# Fitting a nanobody to a DUF2442 domain

The chemical problem at this site is a mixed surface: lysines, arginines and a glutamate lie among hydrophobic residues, mostly on β-strands. A binder has to cover the nonpolar parts without leaving charged groups cut off from both water and a partner.

The target is a DUF2442 domain-containing protein from Ignavibacteriota, possibly just one domain of it: MNKIIKLVPFDDFQLYVEYSDGLNGKINFSKMLKRKEYKSLNNLEEFRKVRIDNKTKDIIWECGVTMCKNATRNMLILMNEVKSLKLPINL

The starting binder is a 125-residue nanobody (VHH): QVQLQESGGGLVQPGGSLRLSCAASGLTSSILSMGWFRQAPGKEREFVAMIDLSSGRADYADSVKGRFTISRDNGKNTVYLQMDSLKPEDTAVYYCAAADGYYSDPSDPRNIDSWGQGTQVTVSS

Backbone model:
């Protein structure tokens, strides 16, 4: 199973994610931060307190928000497929 | 660029204590974590400890858990390694390390973006 090996949080609420097979990209959290589940990350100090959980290998923030490593991967794969097909999709 | 400067190394008897310091300068805004690796003669550089500069969360090598404590100052540009109950096998050059990303394996030296020059720690009677 491919695992997250690197995270980099940015001041514009983007998160760079890289997987062990080289798949990588930036996820824009700006729209997700409007949802109740993610609202506590609408603070750059909290957004920067991100890590790869040692046990689950999911993305976890100190405030308790988590994102599944497999869901994040599928999102990146879809984004890359949309780009390769040159389709304008608002994700 | 980022420059890392270690201090606090020296000679100590078994059971003694030392405190290492590492100050970061230059383009430090990109640094997300800082820590320590060590290298004994004839051995590979090995992980000792790492601290997340934002959260303060620390990770330790099993060989030093309970004896070493990593900490950071309020400015987040200086980290410390308090080394207690020192043993002869702790003898090594200790290198400060800084990373510009959060890695799944902080113990892998290939994931380190900046290194200090090293400070010698010698534990001998």
């Amino acid at each position: 199973m491919n695992k997250i090996i690197k995270l980099v949080p940015f001041d514009d609420f983007q998160l760079y994610v890289e997987y062990s097979d080289g798949l990588n990209g930036k996820i824009n959290f700006s729209k997700m931060l409007k949802r109740k589940e993610y609202k506590s990350l609408n603070n750059l100090e909290e957004f920067r307190k991100v890590r790869i959980d040692n046990k689950t290998k999911d993305i976890i923030w100190e405030c308790g928000v988590t994102m599944c490593k497999n869901a994040t991967r599928n999102m990146l794969i879809l984004m890359n497929e949309v780009k390769s097909l040159k389709l304008p999709i608002n994700l | 660029q980022v420059q890392l400067q270690e201090s606090g190394g020296g000679l100590v008897q078994p059971g003694g204590s030392l405190r290492l310091s590492c100050a970061a300068s230059g383009l430090t805004s990109s640094i997300l974590s800082m820590g320590w690796f060590r290298q004994a003669p004839g051995k590979e550089r090995e992980f000792v400890a790492m601290i997340d500069l934002s959260s303060g969360r620390a990770d330790y090598a099993d060989s030093v858990k309970g004896r070493f404590t990593i900490s950071r100052d309020n400015g987040k540009n200086t980290v410390y390694l308090q080394m207690d109950s020192l043993k002869p096998e702790d003898t090594a050059v200790y290198y400060c390390a800084a990373a510009d990303g959060y890695y799944s394996d902080p113990s892998d030296p290939r994931n380190i973006d900046s290194w200090g020059q090293g400070t010698q720690v010698t534990v001998s009677s």

All structures and binding effects here are computed, and none is measured. Numbering runs sequentially along each chain rather than following an antibody scheme. Each round makes a substitution in the baseline, the best binder so far.

## Round 1: serine 54 to alanine

Binder Ser54, in CDR2, only grazes target Arg48 and Lys49. For the alanine variant, the predicted binding affinity improves, and it becomes the baseline.

Ala54 rests against target Arg48, and binder Ser55 now meets target Lys49. Removing the hydroxyl plausibly lets the loop settle against these long side chains.

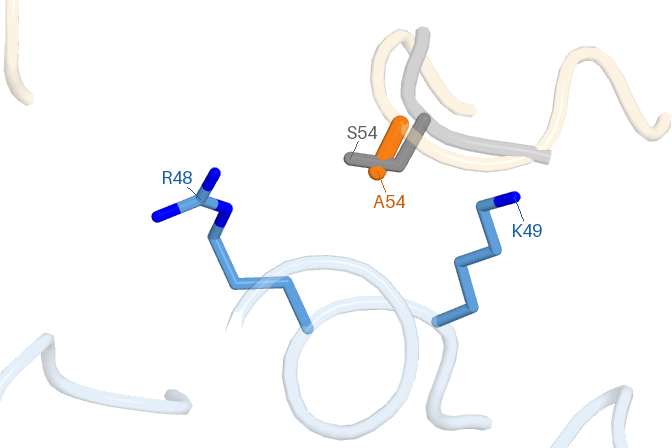
Serine 54 to alanine, with the old side chain gray, the new one orange, and target Arg48 and Lys49 blue. Only one of the repeated predictions is pictured each time, with dashes for its possible hydrogen bonds; the text follows the consensus of the predictions, so the two can differ.

## Round 2: glycine 101 to alanine

Binder Gly101, in CDR3, makes marginal contact with target Lys6, Leu7 and Val8. Alanine is predicted to benefit binding, and it joins Ala54 in the baseline.

The new methyl group meets target Lys6, and binder Leu32 reaches target Pro9, although binder Tyr103 loses its hydrogen bond to Lys6. Alanine may fill a small gap and stiffen the loop.

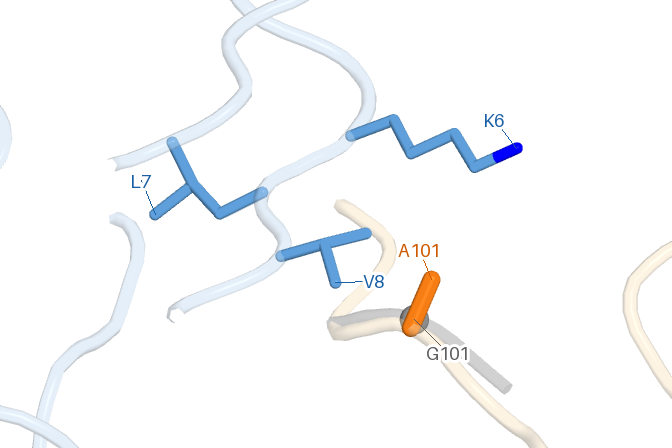
Glycine 101 to alanine, beside target Lys6, Leu7 and Val8.

## Round 3: tyrosine 102 to isoleucine

In CDR3, binder Tyr102 lies against target Pro9 and Val50, hydrogen-bonds to the backbone of Arg48, and pairs backbone to backbone with Leu7. The isoleucine variant is modelled as an equally effective binder, so the baseline stays.

Ile102 keeps the backbone pairing and leans on target Leu7 and Arg51, which may offset the lost tyrosine contacts.

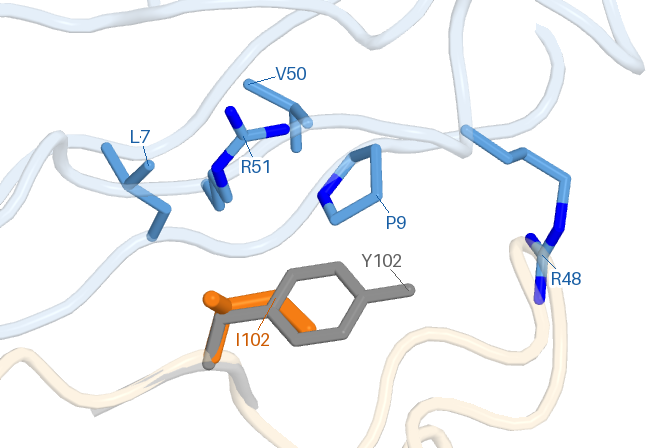
Tyrosine 102 to isoleucine, with target Leu7, Pro9, Arg48, Val50 and Arg51.

## Round 4: serine 104 to aspartate

Binder Ser104, in CDR3, sits against target Ile5, and their backbones share a hydrogen bond. The aspartate variant's engagement with the target is expected to fade, so serine stays.

Asp104 keeps those contacts and forms a salt bridge with target Lys3, while binder Ala54 reaches target Lys49. However, binder Arg57 loses its bridge to target Glu62. The new ion pair may not repay the cost of partly desolvating a carboxylate.

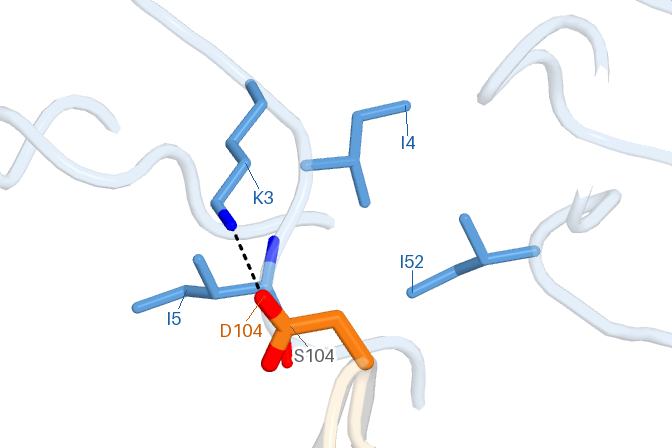
Serine 104 to aspartate, with target Lys3, Ile4, Ile5 and Ile52.

## Round 5: arginine 57 to tyrosine

Binder Arg57, in CDR2, bridges to target Glu62 and lies against target Arg51 despite their like charges. With tyrosine, the computed affinity holds steady, and the baseline is unchanged.

Tyr57 retains the contact with Arg51. Losing the attraction and the repulsion together may roughly cancel out.

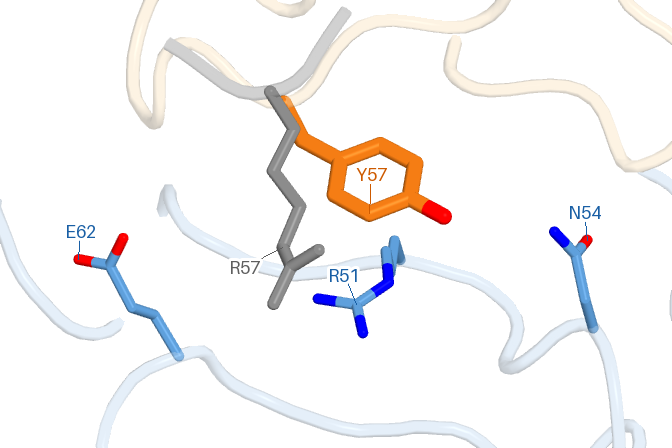
Arginine 57 to tyrosine, near target Arg51, Asn54 and Glu62.

## Round 6: aspartate 100 to threonine

Binder Asp100, in CDR3, just brushes target Val8. Threonine is predicted to be neutral for binding and is not carried forward.

Thr100 is similarly peripheral. Binder Leu32 leaves target Val8 and binder Arg57 loses its salt bridge, suggesting that neither contact is indispensable.

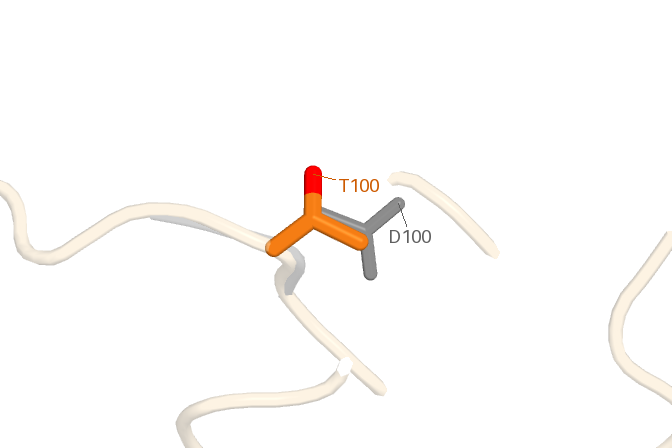
Aspartate 100 to threonine, with no target residue near enough to draw.

## Round 7: tyrosine 103 to leucine

Binder Tyr103, in CDR3, lies along target Lys6. The leucine variant is modelled as a far weaker binder and is dropped.

Leu103 still touches Lys6, but the nanobody shifts on the target and its Arg57 salt bridge breaks. A flat aromatic ring may support the lysine in a way that a branched aliphatic group cannot.

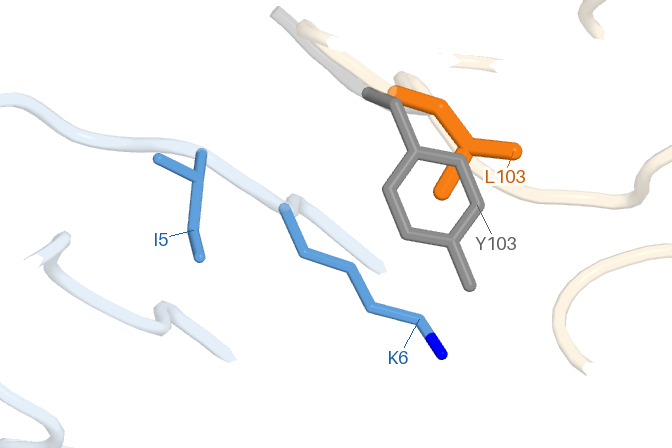
Tyrosine 103 to leucine, beside target Ile5 and Lys6.

## Round 8: leucine 32 to tryptophan

Binder Leu32, in CDR1, covers target Val8 and Pro9. The tryptophan variant's predicted engagement fades sharply, so leucine stays.

Trp32 finds no lasting target contact. Binder Tyr102 trades target Pro9 and the Arg48 hydrogen bond for target Leu7 and Ile52. Binder Tyr103 regains its hydrogen bond to target Lys6, while binder Arg57 loses its bridge. The indole is probably too bulky here and disturbs CDR3.

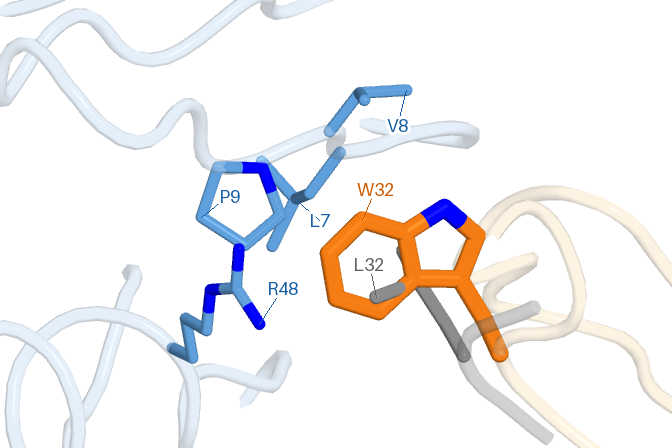
Leucine 32 to tryptophan, with target Leu7, Val8, Pro9 and Arg48.

## Round 9: alanine 101 to valine

Binder Ala101 nestles against target Lys6. For the valine variant, the predicted affinity declines steeply, and alanine is kept.

The variant cannot be placed reliably on the target, so its contacts are unknown. One reading of glycine, alanine and valine together is that this CDR3 position has room for a methyl group but not a branched side chain.

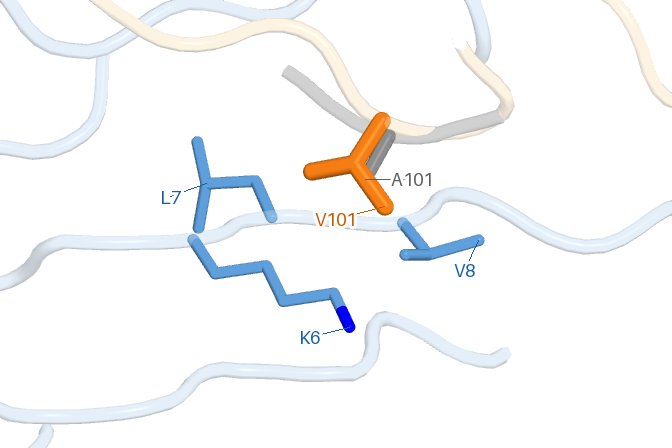
Alanine 101 to valine, with the variant overlaid on the baseline pose beside target Lys6, Leu7 and Val8.

## Round 10: arginine 57 to threonine

The baseline's Arg57 reaches target Arg51 and Glu62. Threonine is predicted to be detrimental to binding and is set aside.

Thr57 has no consistent target contact, though binder Tyr102 gains packing against target Leu7. Both threonine and tyrosine remove the charge, so the likely difference is that threonine is too short to reach Arg51.

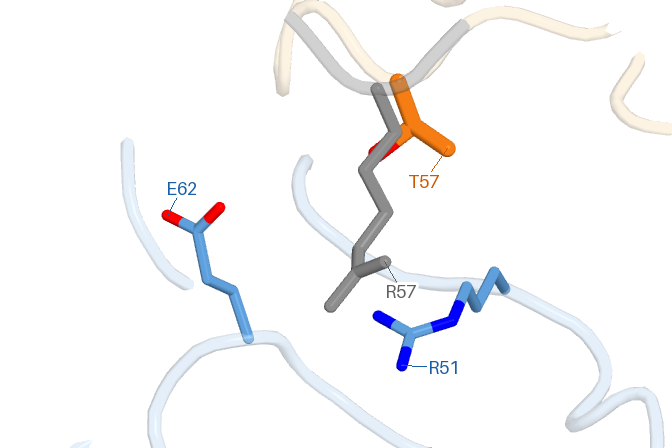
Arginine 57 to threonine, near target Arg51 and Glu62.

## Round 11: alanine 54 to glutamine

Binder Ala54 rests on target Arg48. The glutamine variant is computed to bind about equally well, so alanine remains.

Gln54 hydrogen-bonds to Arg48 and lies against both it and target Lys49. Ordering a flexible side chain may cost about what the added contacts return.

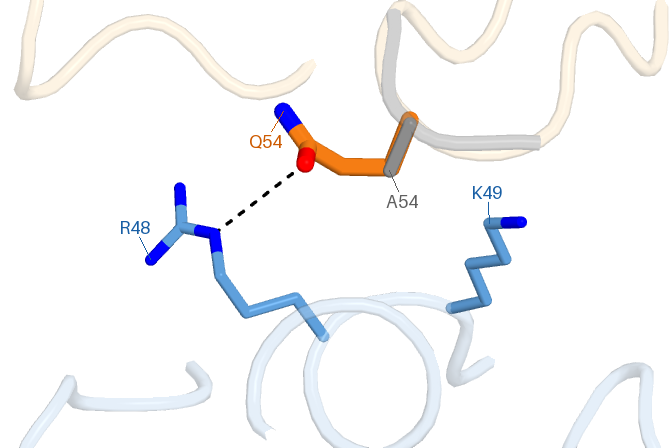
Alanine 54 to glutamine, beside target Arg48 and Lys49.

## Round 12: aspartate 52 to isoleucine

Binder Asp52, in CDR2, only skims target Val50. The isoleucine variant's engagement is expected to fade greatly, and the baseline stands.

The nanobody changes position, bringing its Ile52 against target Tyr16 and taking its Leu32 off target Pro9. Aspartate may help shape CDR2, or the new hydrophobic group may favor another placement; the contacts do not settle which.

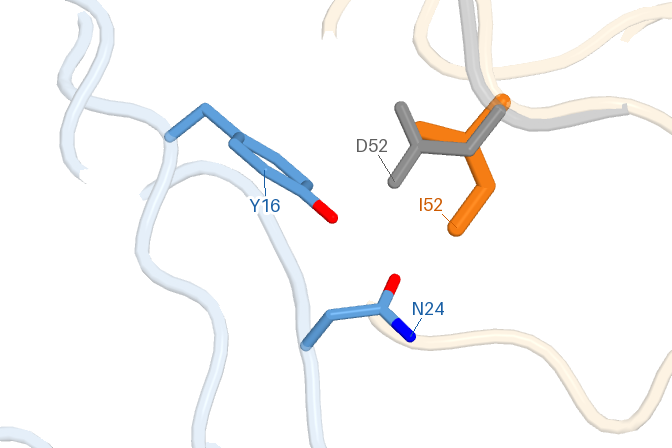
Aspartate 52 to isoleucine, with the baseline overlaid on the new pose near target Tyr16 and Asn24.

## Round 13: tyrosine 102 to leucine

Binder Tyr102 contacts target Pro9 and Val50 and the backbones of Leu7 and Arg48. Leucine is predicted to be neutral relative to the baseline, which keeps tyrosine.

Leu102 preserves the Leu7 backbone bond and the Val50 contact. As with isoleucine, backbone pairing plus some hydrophobic packing seems sufficient.

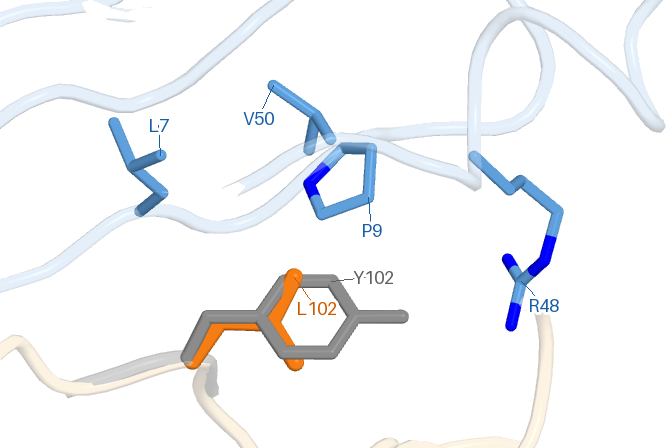
Tyrosine 102 to leucine, with target Leu7, Pro9, Arg48 and Val50.

## Round 14: serine 55 to glycine

Binder Ser55, in CDR2, leans on target Lys49. The glycine variant is modelled as a weaker binder and is not adopted.

Gly55 hardly reaches target Lys49 or Glu62, and binder Arg57 loses its salt bridge. Removing the side chain probably costs packing and may loosen the loop.

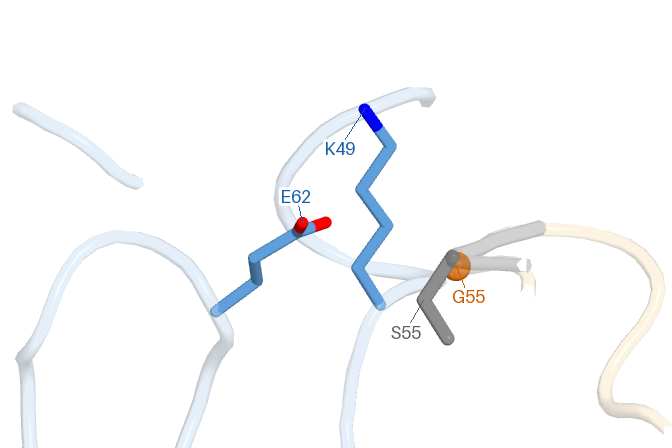
Serine 55 to glycine, near target Lys49 and Glu62.

## Round 15: serine 55 to lysine

Binder Ser55, against target Lys49, is now replaced by a long cationic residue. The predicted affinity declines sharply, so serine stays.

Lys55 lies against target Arg51 and Glu62 instead, without forming a salt bridge. Binder Arg57 loses its own bridge, and binder Leu32 leaves target Val8. Extra positive charge among basic residues plausibly compounds the loss of the Lys49 contact.

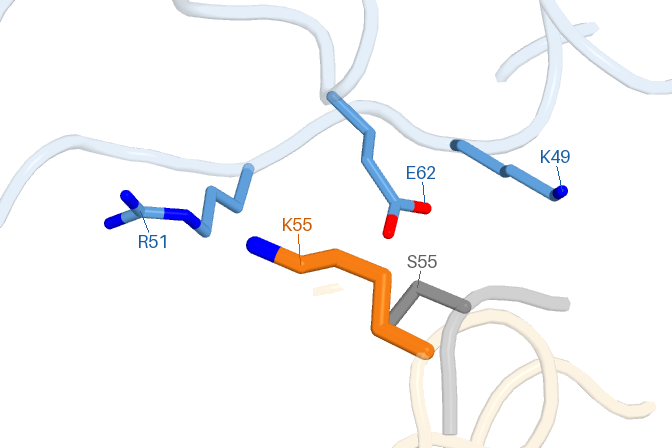
Serine 55 to lysine, with target Lys49, Arg51 and Glu62.

## Round 16: arginine 57 to lysine

Binder Arg57 pairs with target Glu62 while sitting against target Arg51. Lysine is expected to be detrimental to binding, and arginine is retained.

Lys57 stays against the like-charged Arg51 but makes no bridge to Glu62. It apparently keeps the repulsion without the compensation, a penalty that neutral tyrosine avoids.

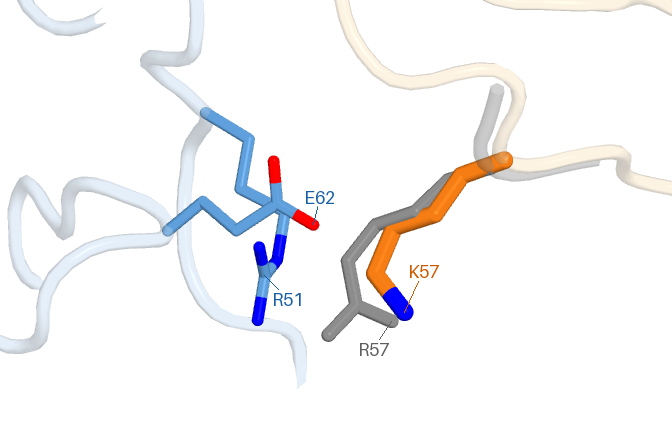
Arginine 57 to lysine, beside target Arg51 and Glu62.

## Round 17: serine 29 to glutamine

Binder Ser29, in CDR1, has only a glancing contact with target Arg48. The glutamine variant's predicted engagement remains steady, leaving the baseline unchanged.

Gln29 makes no persistent contact with the target, so this position probably contributes little.

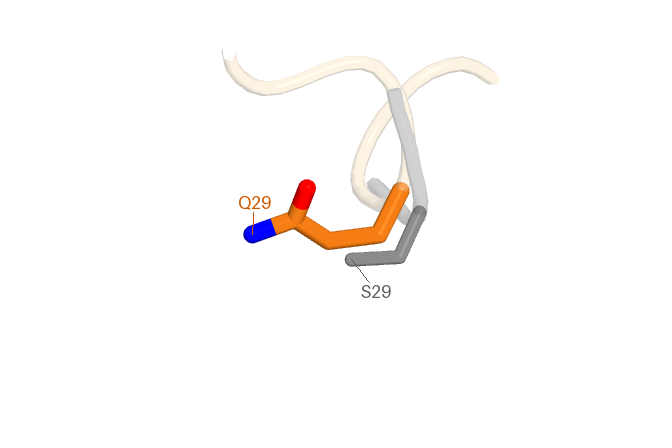
Serine 29 to glutamine, with no target residue close enough to show.

## The best design and what the target wants

The best design carries serine 54 to alanine and glycine 101 to alanine. It is predicted to bind far better than the starting nanobody, and its interface is modelled with confidence.

Its sequence is: QVQLQESGGGLVQPGGSLRLSCAASGLTSSILSMGWFRQAPGKEREFVAMIDLASGRADYADSVKGRFTISRDNGKNTVYLQMDSLKPEDTAVYYCAAADAYYSDPSDPRNIDSWGQGTQVTVSS

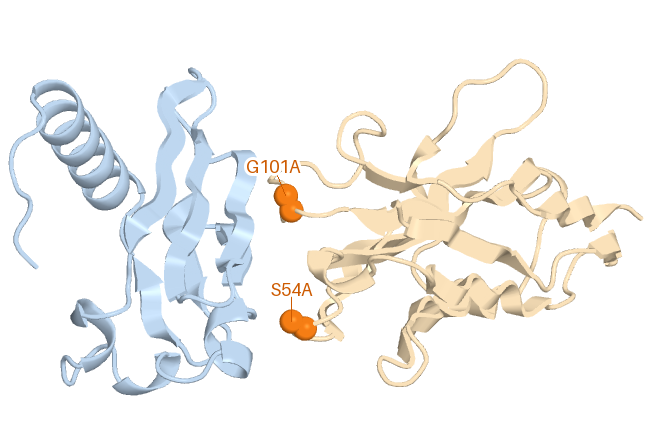
The whole final complex, with the target pale blue, the binder pale orange, and the substituted side chains Ala54 and Ala101 as orange spheres.

The predictions favor a CDR3 that pairs with the target's strand, through backbone hydrogen bonds from binder positions 102 and 104 to target Leu7 and Ile5. Around that pairing, they prefer alanine at 101 and tyrosine at 103, both against target Lys6, and serine over aspartate at 104. Position 102 accepts tyrosine, isoleucine or leucine. In CDR1, the moderately sized Leu32 suits target Val8 and Pro9.

In CDR2, they favor alanine or glutamine at 54 against target Arg48, serine at 55 against target Lys49, and keeping Asp52 despite its slight contact. Position 57 appears to need enough length to reach target Arg51, with either no charge or a charge offset by target Glu62.

The predictions argue against extra bulk at binder positions 32 and 101, leucine at 103, isoleucine at 52, trimming 55 or 57, and placing lysine at either of those positions beside the target's basic patch.